Side-chain swaps in a nanobody against a TfoX/Sxy family protein

The target was a small TfoX/Sxy family protein from Pseudomonadota, with this sequence: MANSLAGEVAYTLRGLGDVEVRRFFAGSSLRLGGVQFAFVMKGVLYLRVNDLTRGKFEDAGCKPFSYAGGDRKMTVASYYEAPADVMEDPSMLRRWVRDAHRAAIQAKSAGRRGWQRRAKRT

The binder was a nanobody that began as: QVQLQESGGGLVQPGGSLRLSCSASGSISSILEMGWYRQALGKQRELVANIDIFGTTEYIDSVKGRFTISRDNAKNMVYLQMNSLKPEDTAVYFCNAQVVFDLDDFDVEAYWGQGTQVTVSS

Co-folded model of the target and the binder:
């Protein structure tokens, strides 16, 4: 029923592959090949970042996703607001999403490598 | 890892009240959403009530006005106040939580309790 922003973004991105939208606690997750590269929360699209891409978001004045975790503000440094000009330009959105998807894939690979290293078997 | 532990179930007469509690313990950065599901004998598990980290609640229609969900974020607790209980509320009640276990990657996983029996009997 209420798939307005997440559904519209997924439609814009369909040329990149089969973008899946799933419920993600208070919002919607966007996934490619089973990998979450973005989510929508309270009407805002957040894109996965890494150390190589974070700077362009900060230069655009975008902030990371945050929420109240008890007494403290919890900052999710791995997901940033998509800039307004990116949201208005489908070609830019697709390029920034490709970067987000790559960042998400690389994070899964780094986590897998770390898990395998810690879980070494005799 | 995260463990959820329910308490407060029991036997009660129709029209009575019970208060369920669920505590979450373990390696927790934050809990984005907590909720209660129930499963009556021979039926599928169904959502009863849900509350997210922003305080937004959701209830299945059959319990609206009778059940109230609340959470204590500082204690990682969720509560279900069940008033005006009916025989059809008889079920095993399971706590569910969507937990951030790695804030850096914003890795979120669902956890379930083992359940607590609620029996409403004439």

The site lay mostly on the target's strands and loops. It combined aromatic residues (F24, F25, F39, F65, Y67 and Y79) with nonpolar M41, M74 and V76 and positively charged R23, K42 and R48. Nothing here was measured in a lab: the structures and binding effects are all computed predictions. Residues are numbered sequentially along each chain, not by an antibody scheme.

In the starting nanobody, S30 and L32 of the CDR1 loop and I53 of CDR2 gathered around target Y67, while F54 and CDR3's F106 each covered a largely nonpolar patch. Binder E33 and D105 formed salt bridges with target R23 and R48, respectively. A script made each variant from the best design so far, called the template.

The first variant paired F101L with D104A in CDR3, and it ranked higher than the start. Position 101 had no lasting contact with the target before or after. Position 104 kept its hydrogen bond to target S78, which used the backbone and so did not need aspartate. Binder D52 newly touched target A26, but the contacts offer no clear explanation for the gain. Both swaps entered the template.

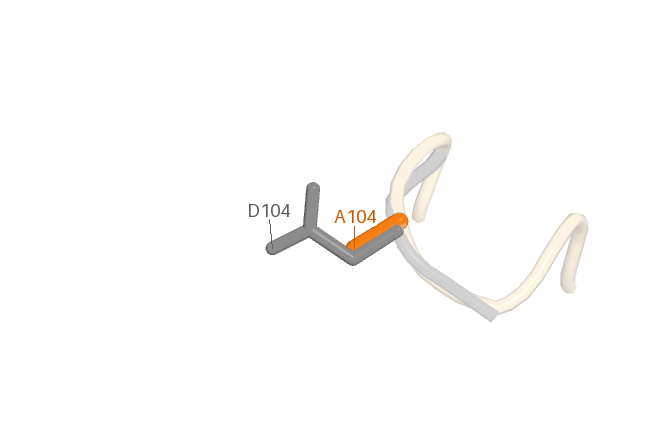
D104A, with no target residue near enough to draw; close-ups show the old side chain in gray, the new one in orange and target residues in blue. These views use one predicted model apiece and draw its polar contacts as dashes; the text counts only contacts that most of the models share.

Q98W, E109Q and A110L, all in CDR3, together gave a predicted gain and were carried forward. Q98 had made no stable contact, whereas tryptophan lay against target R23, F24 and F25. Positions 109 and 110 stayed out of the interface. Binder E33 gained a hydrogen bond to the backbone of target A26 and binder I53 reached target F25, while binder D52 and F54 left A26. A broad ring suits both phenylalanines and arginine's flat charged end, making W98 the likeliest contributor, though this variant did not isolate it.

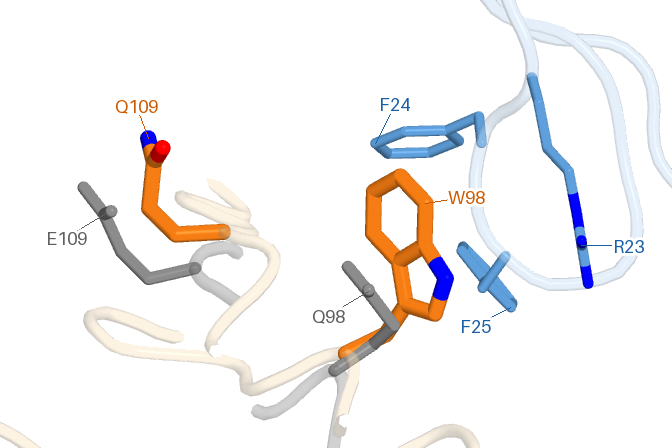
Q98W and E109Q, with target R23, F24 and F25.

W98Y, made alone, was predicted to be harmful. Tyrosine still met target F24 and F25, but hydrogen-bonded to R23 instead of resting against it. Binder F54 gained target F65, while binder I53 and F106 lost F25 and E33 lost its bond to A26. Tryptophan's larger surface seems to have been worth more than the new hydrogen bond, and W98 stayed.

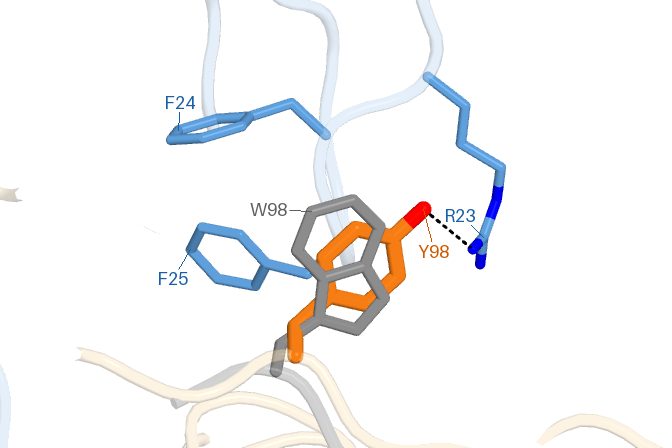
W98Y beside target R23, F24 and F25.

In CDR1, S29F was predicted to be harmless, ranking about level with the template. Serine had only grazed target M74, and phenylalanine settled against it, but binder I53 lost touch with target F25. The added packing may have been too peripheral to matter, or offset by that loss. The swap was not kept.

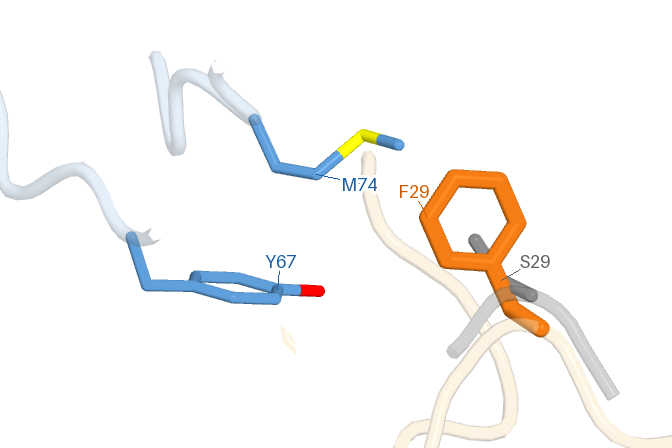
S29F with target Y67 and M74.

Restoring three starting residues through W98Q, A104D and Q109E brought a large predicted loss. Glutamine touched target F25 and hydrogen-bonded to its backbone, but gave up tryptophan's contacts with R23 and F24. Position 104 kept its backbone bond to target S78, and 109 remained out of contact. Binder E33, F54 and F106 also rearranged their contacts. The missing ring is the most plausible cause, although the other swaps may have contributed.

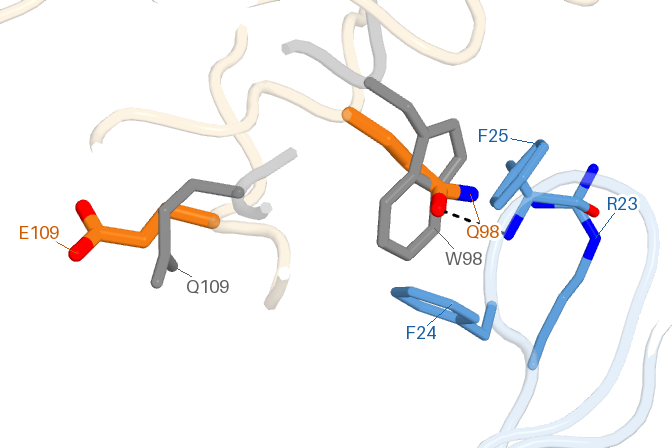
W98Q and Q109E, with target R23, F24 and F25.

D105N in CDR3 left the ranking essentially unchanged. The salt bridge to target R48 became a hydrogen bond from a neutral side chain of similar shape. This suggests that a well-placed polar group served R48 about as well as a full charge. The template retained aspartate.

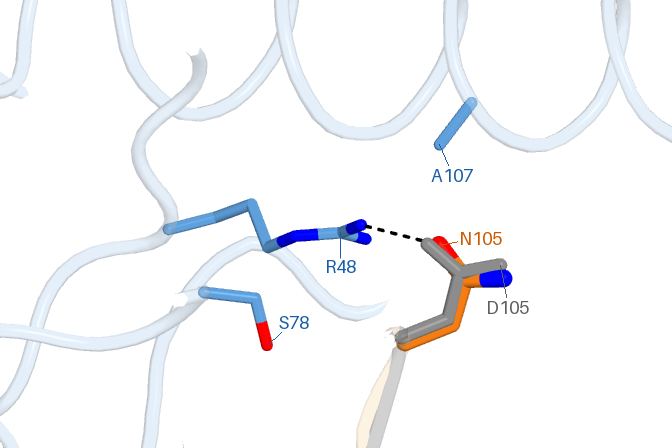
D105N with target R48, S78 and A107.

The CDR1 pair L32I and E33I ranked far lower than the template. Isoleucine at 32 touched target F25 and Y67, just as leucine had. At 33 it rested against target F25 and A26, but could form neither the salt bridge to R23 nor the hydrogen bond to A26's backbone. Binder I53 also lost F25. Removing those polar links probably hurt, though a cost from the different branching at 32 cannot be excluded.

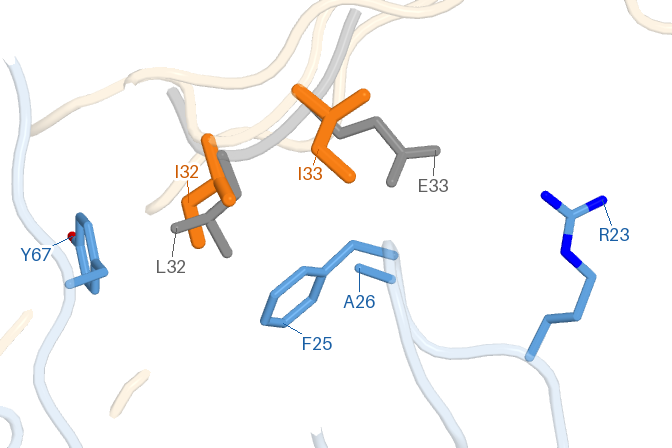
E33I and L32I among target R23, F25, A26 and Y67.

Combining L32F, L103G and F106L was predicted to destabilize the complex severely. In the template, binder L32 and L103 both touched target Y67, and F106 nestled among target F24, F25, F39, F65, V76 and Y79. The variant could not be placed reliably, so its contacts are unknown. An underfilled aromatic patch, crowding at 32 and a loop loosened by glycine are all possible reasons.

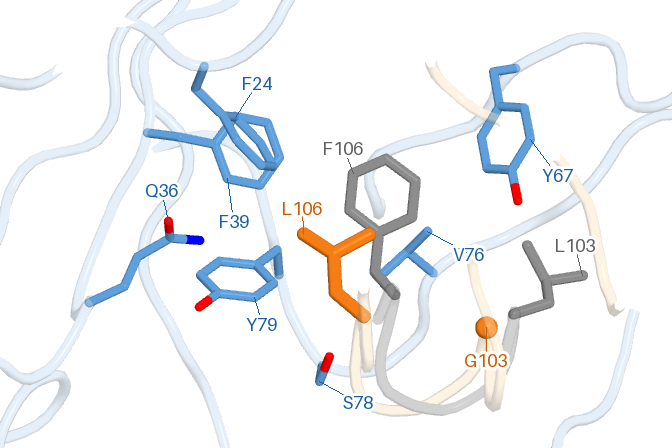
F106L and L103G, with target residues including F24, F39, Y67, V76 and Y79.

L103R with D105T in CDR3 produced a large predicted loss. Arginine lay against target M74, whereas leucine had been on Y67. Threonine held target R48 through a backbone hydrogen bond in place of the salt bridge. Since D105N had been tolerated, losing the negative charge is unlikely to be the whole story. Threonine's shape, or arginine's positive charge near an already basic surface, may have mattered more.

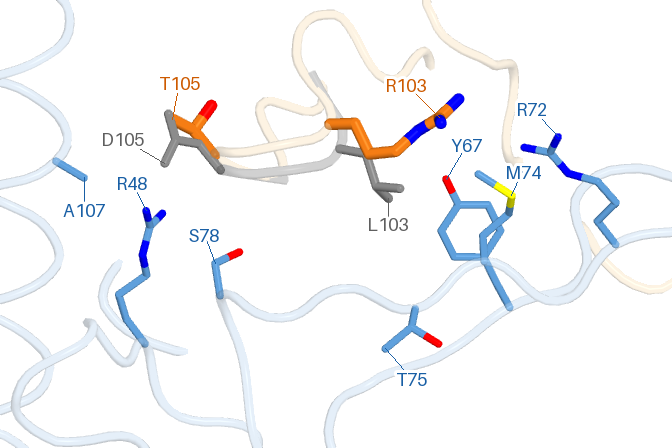
L103R and D105T, with target residues including R48, Y67, R72 and M74.

A variant carrying L32I and V100F ranked far lower. Binder L32 had sat against target F25 and Y67, and CDR3's V100 had only brushed Y67. No trustworthy arrangement emerged after the swaps, leaving no new contacts to explain the result. Phenylalanine may have been too bulky at 100, but L32I had now appeared in two poorly ranked variants and was also suspect.

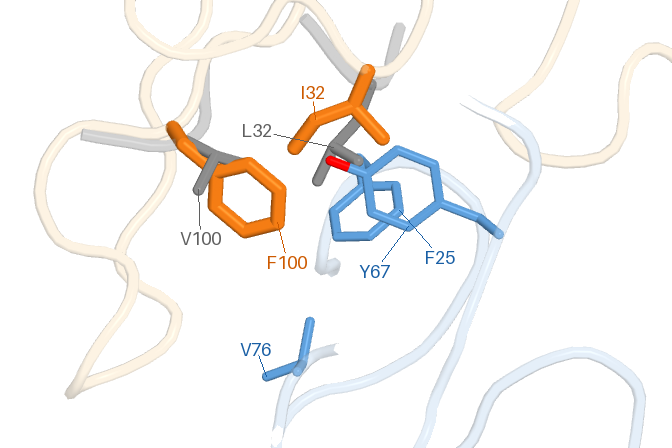
L32I and V100F, with target F25, Y67 and V76.

I53V in CDR2 was predicted to be helpful, and it joined the template. Valine, one carbon smaller, kept target Y67 and let go of F25. Its neighbor F54 picked up target A26 and F65, although binder E33 lost its bond to A26 and binder F106 lost F25. The trim may have given F54 room to sit more fully on its patch.

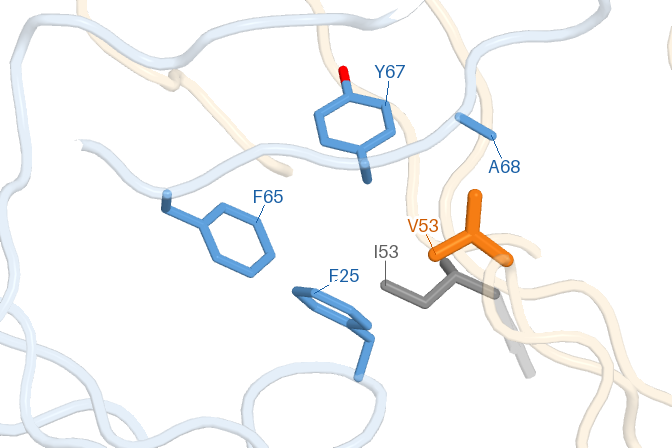
I53V with target F25, F65, Y67 and A68.

Against this new template, V53F plus W98Q was predicted to be very harmful. Phenylalanine reached target F25 and F65 as well as Y67. Glutamine kept target F24 and F25 and bonded to the latter's backbone, but lost R23. Meanwhile, binder E33's salt bridge broke, and binder F54 came away from target A26 and M41. Bulk at 53 may have displaced its neighbor, though that cannot be separated from the removal of tryptophan.

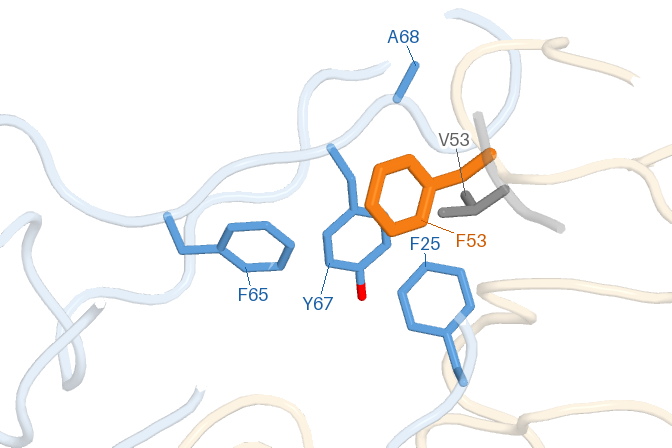
V53F with target F25, F65, Y67 and A68.

F54W in CDR2 came out neutral in the ranking and was not adopted. Tryptophan kept phenylalanine's contacts with target F25, M41, K42 and F65, dropping only A26. This patch apparently accepted either aromatic side chain without rewarding the extra size.

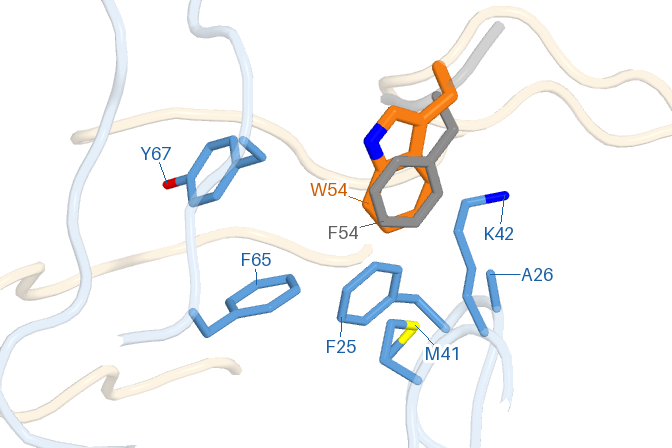
F54W among target F25, A26, M41, K42, F65 and Y67.

V108I in CDR3 was predicted to destabilize the complex sharply. Both side chains touched target F24, but with isoleucine present, binder W98 no longer did. A single added carbon seems to have been enough to nudge the tryptophan aside, so even a conservative swap may act through another residue's contacts.

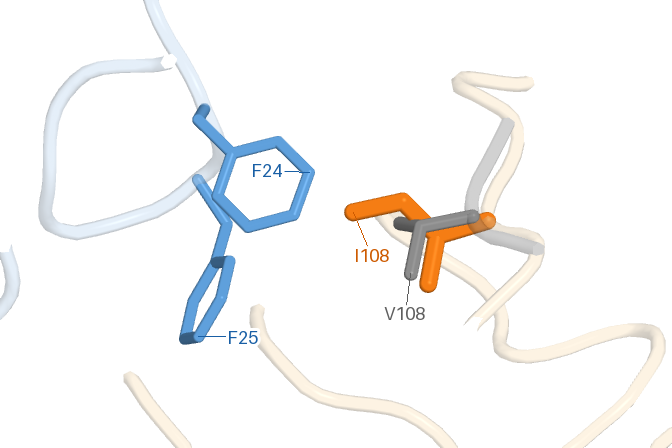
V108I with target F24 and F25.

E33R, V53A and D105Y together ranked far below the template. Arginine stayed on target F25 and hydrogen-bonded to its backbone, but the salt bridge to R23 was gone. Alanine still touched target Y67. Tyrosine reached target A107 and G111, with a backbone hydrogen bond replacing the salt bridge to R48. Binder N73 gained target G70, and binder F54 lost A26. Replacing both acidic partners of the target's arginines, one with a like charge, probably outweighed the new packing.

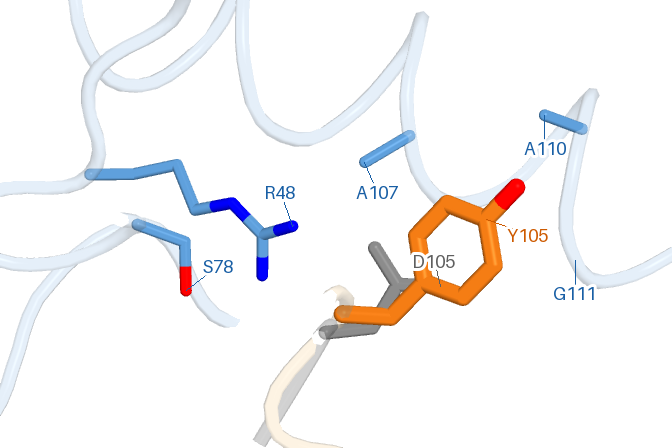
D105Y with target R48, S78, A107, A110 and G111.

The best design overall was therefore the template carrying I53V, Q98W, F101L, D104A, E109Q and A110L. It ranked far higher than the start, and its interface was predicted with confidence.

Its sequence was: QVQLQESGGGLVQPGGSLRLSCSASGSISSILEMGWYRQALGKQRELVANIDVFGTTEYIDSVKGRFTISRDNAKNMVYLQMNSLKPEDTAVYFCNAWVVLDLADFDVQLYWGQGTQVTVSS

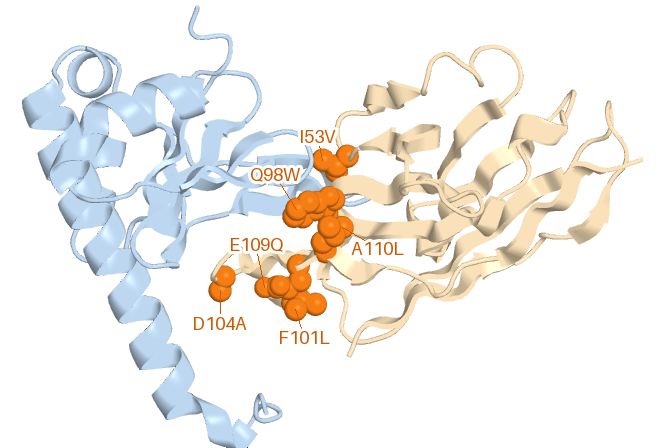
The whole final complex, with the target in pale blue, the binder in pale orange and side chains that differ from the start as orange spheres.

For this target, the predictions favored a binder that covered the aromatic surface with rings of its own. Tryptophan at 98, lying over target R23, F24 and F25, outranked tyrosine. Either phenylalanine or tryptophan served at 54, on target M41 and F65. Binder F106 filled the patch around target F39, V76 and Y79, though it was never changed alone. Beside those rings, the predictions favored compact nonpolar residues, with valine beating isoleucine at both 53 and 108. The leucines at 32 and 103, against target Y67, also looked worth keeping, although that evidence came from combined swaps.

The favored designs gave the target's arginines polar partners too: glutamate at 33 for R23, joined in the final model by a hydrogen bond from the binder's framework Y37, and aspartate or asparagine at 105 for R48. The things to avoid, by these predictions, were a smaller side chain at 98, extra bulk at 53 or 108, and combinations that stripped away those partners or put large rings at 32 or 100.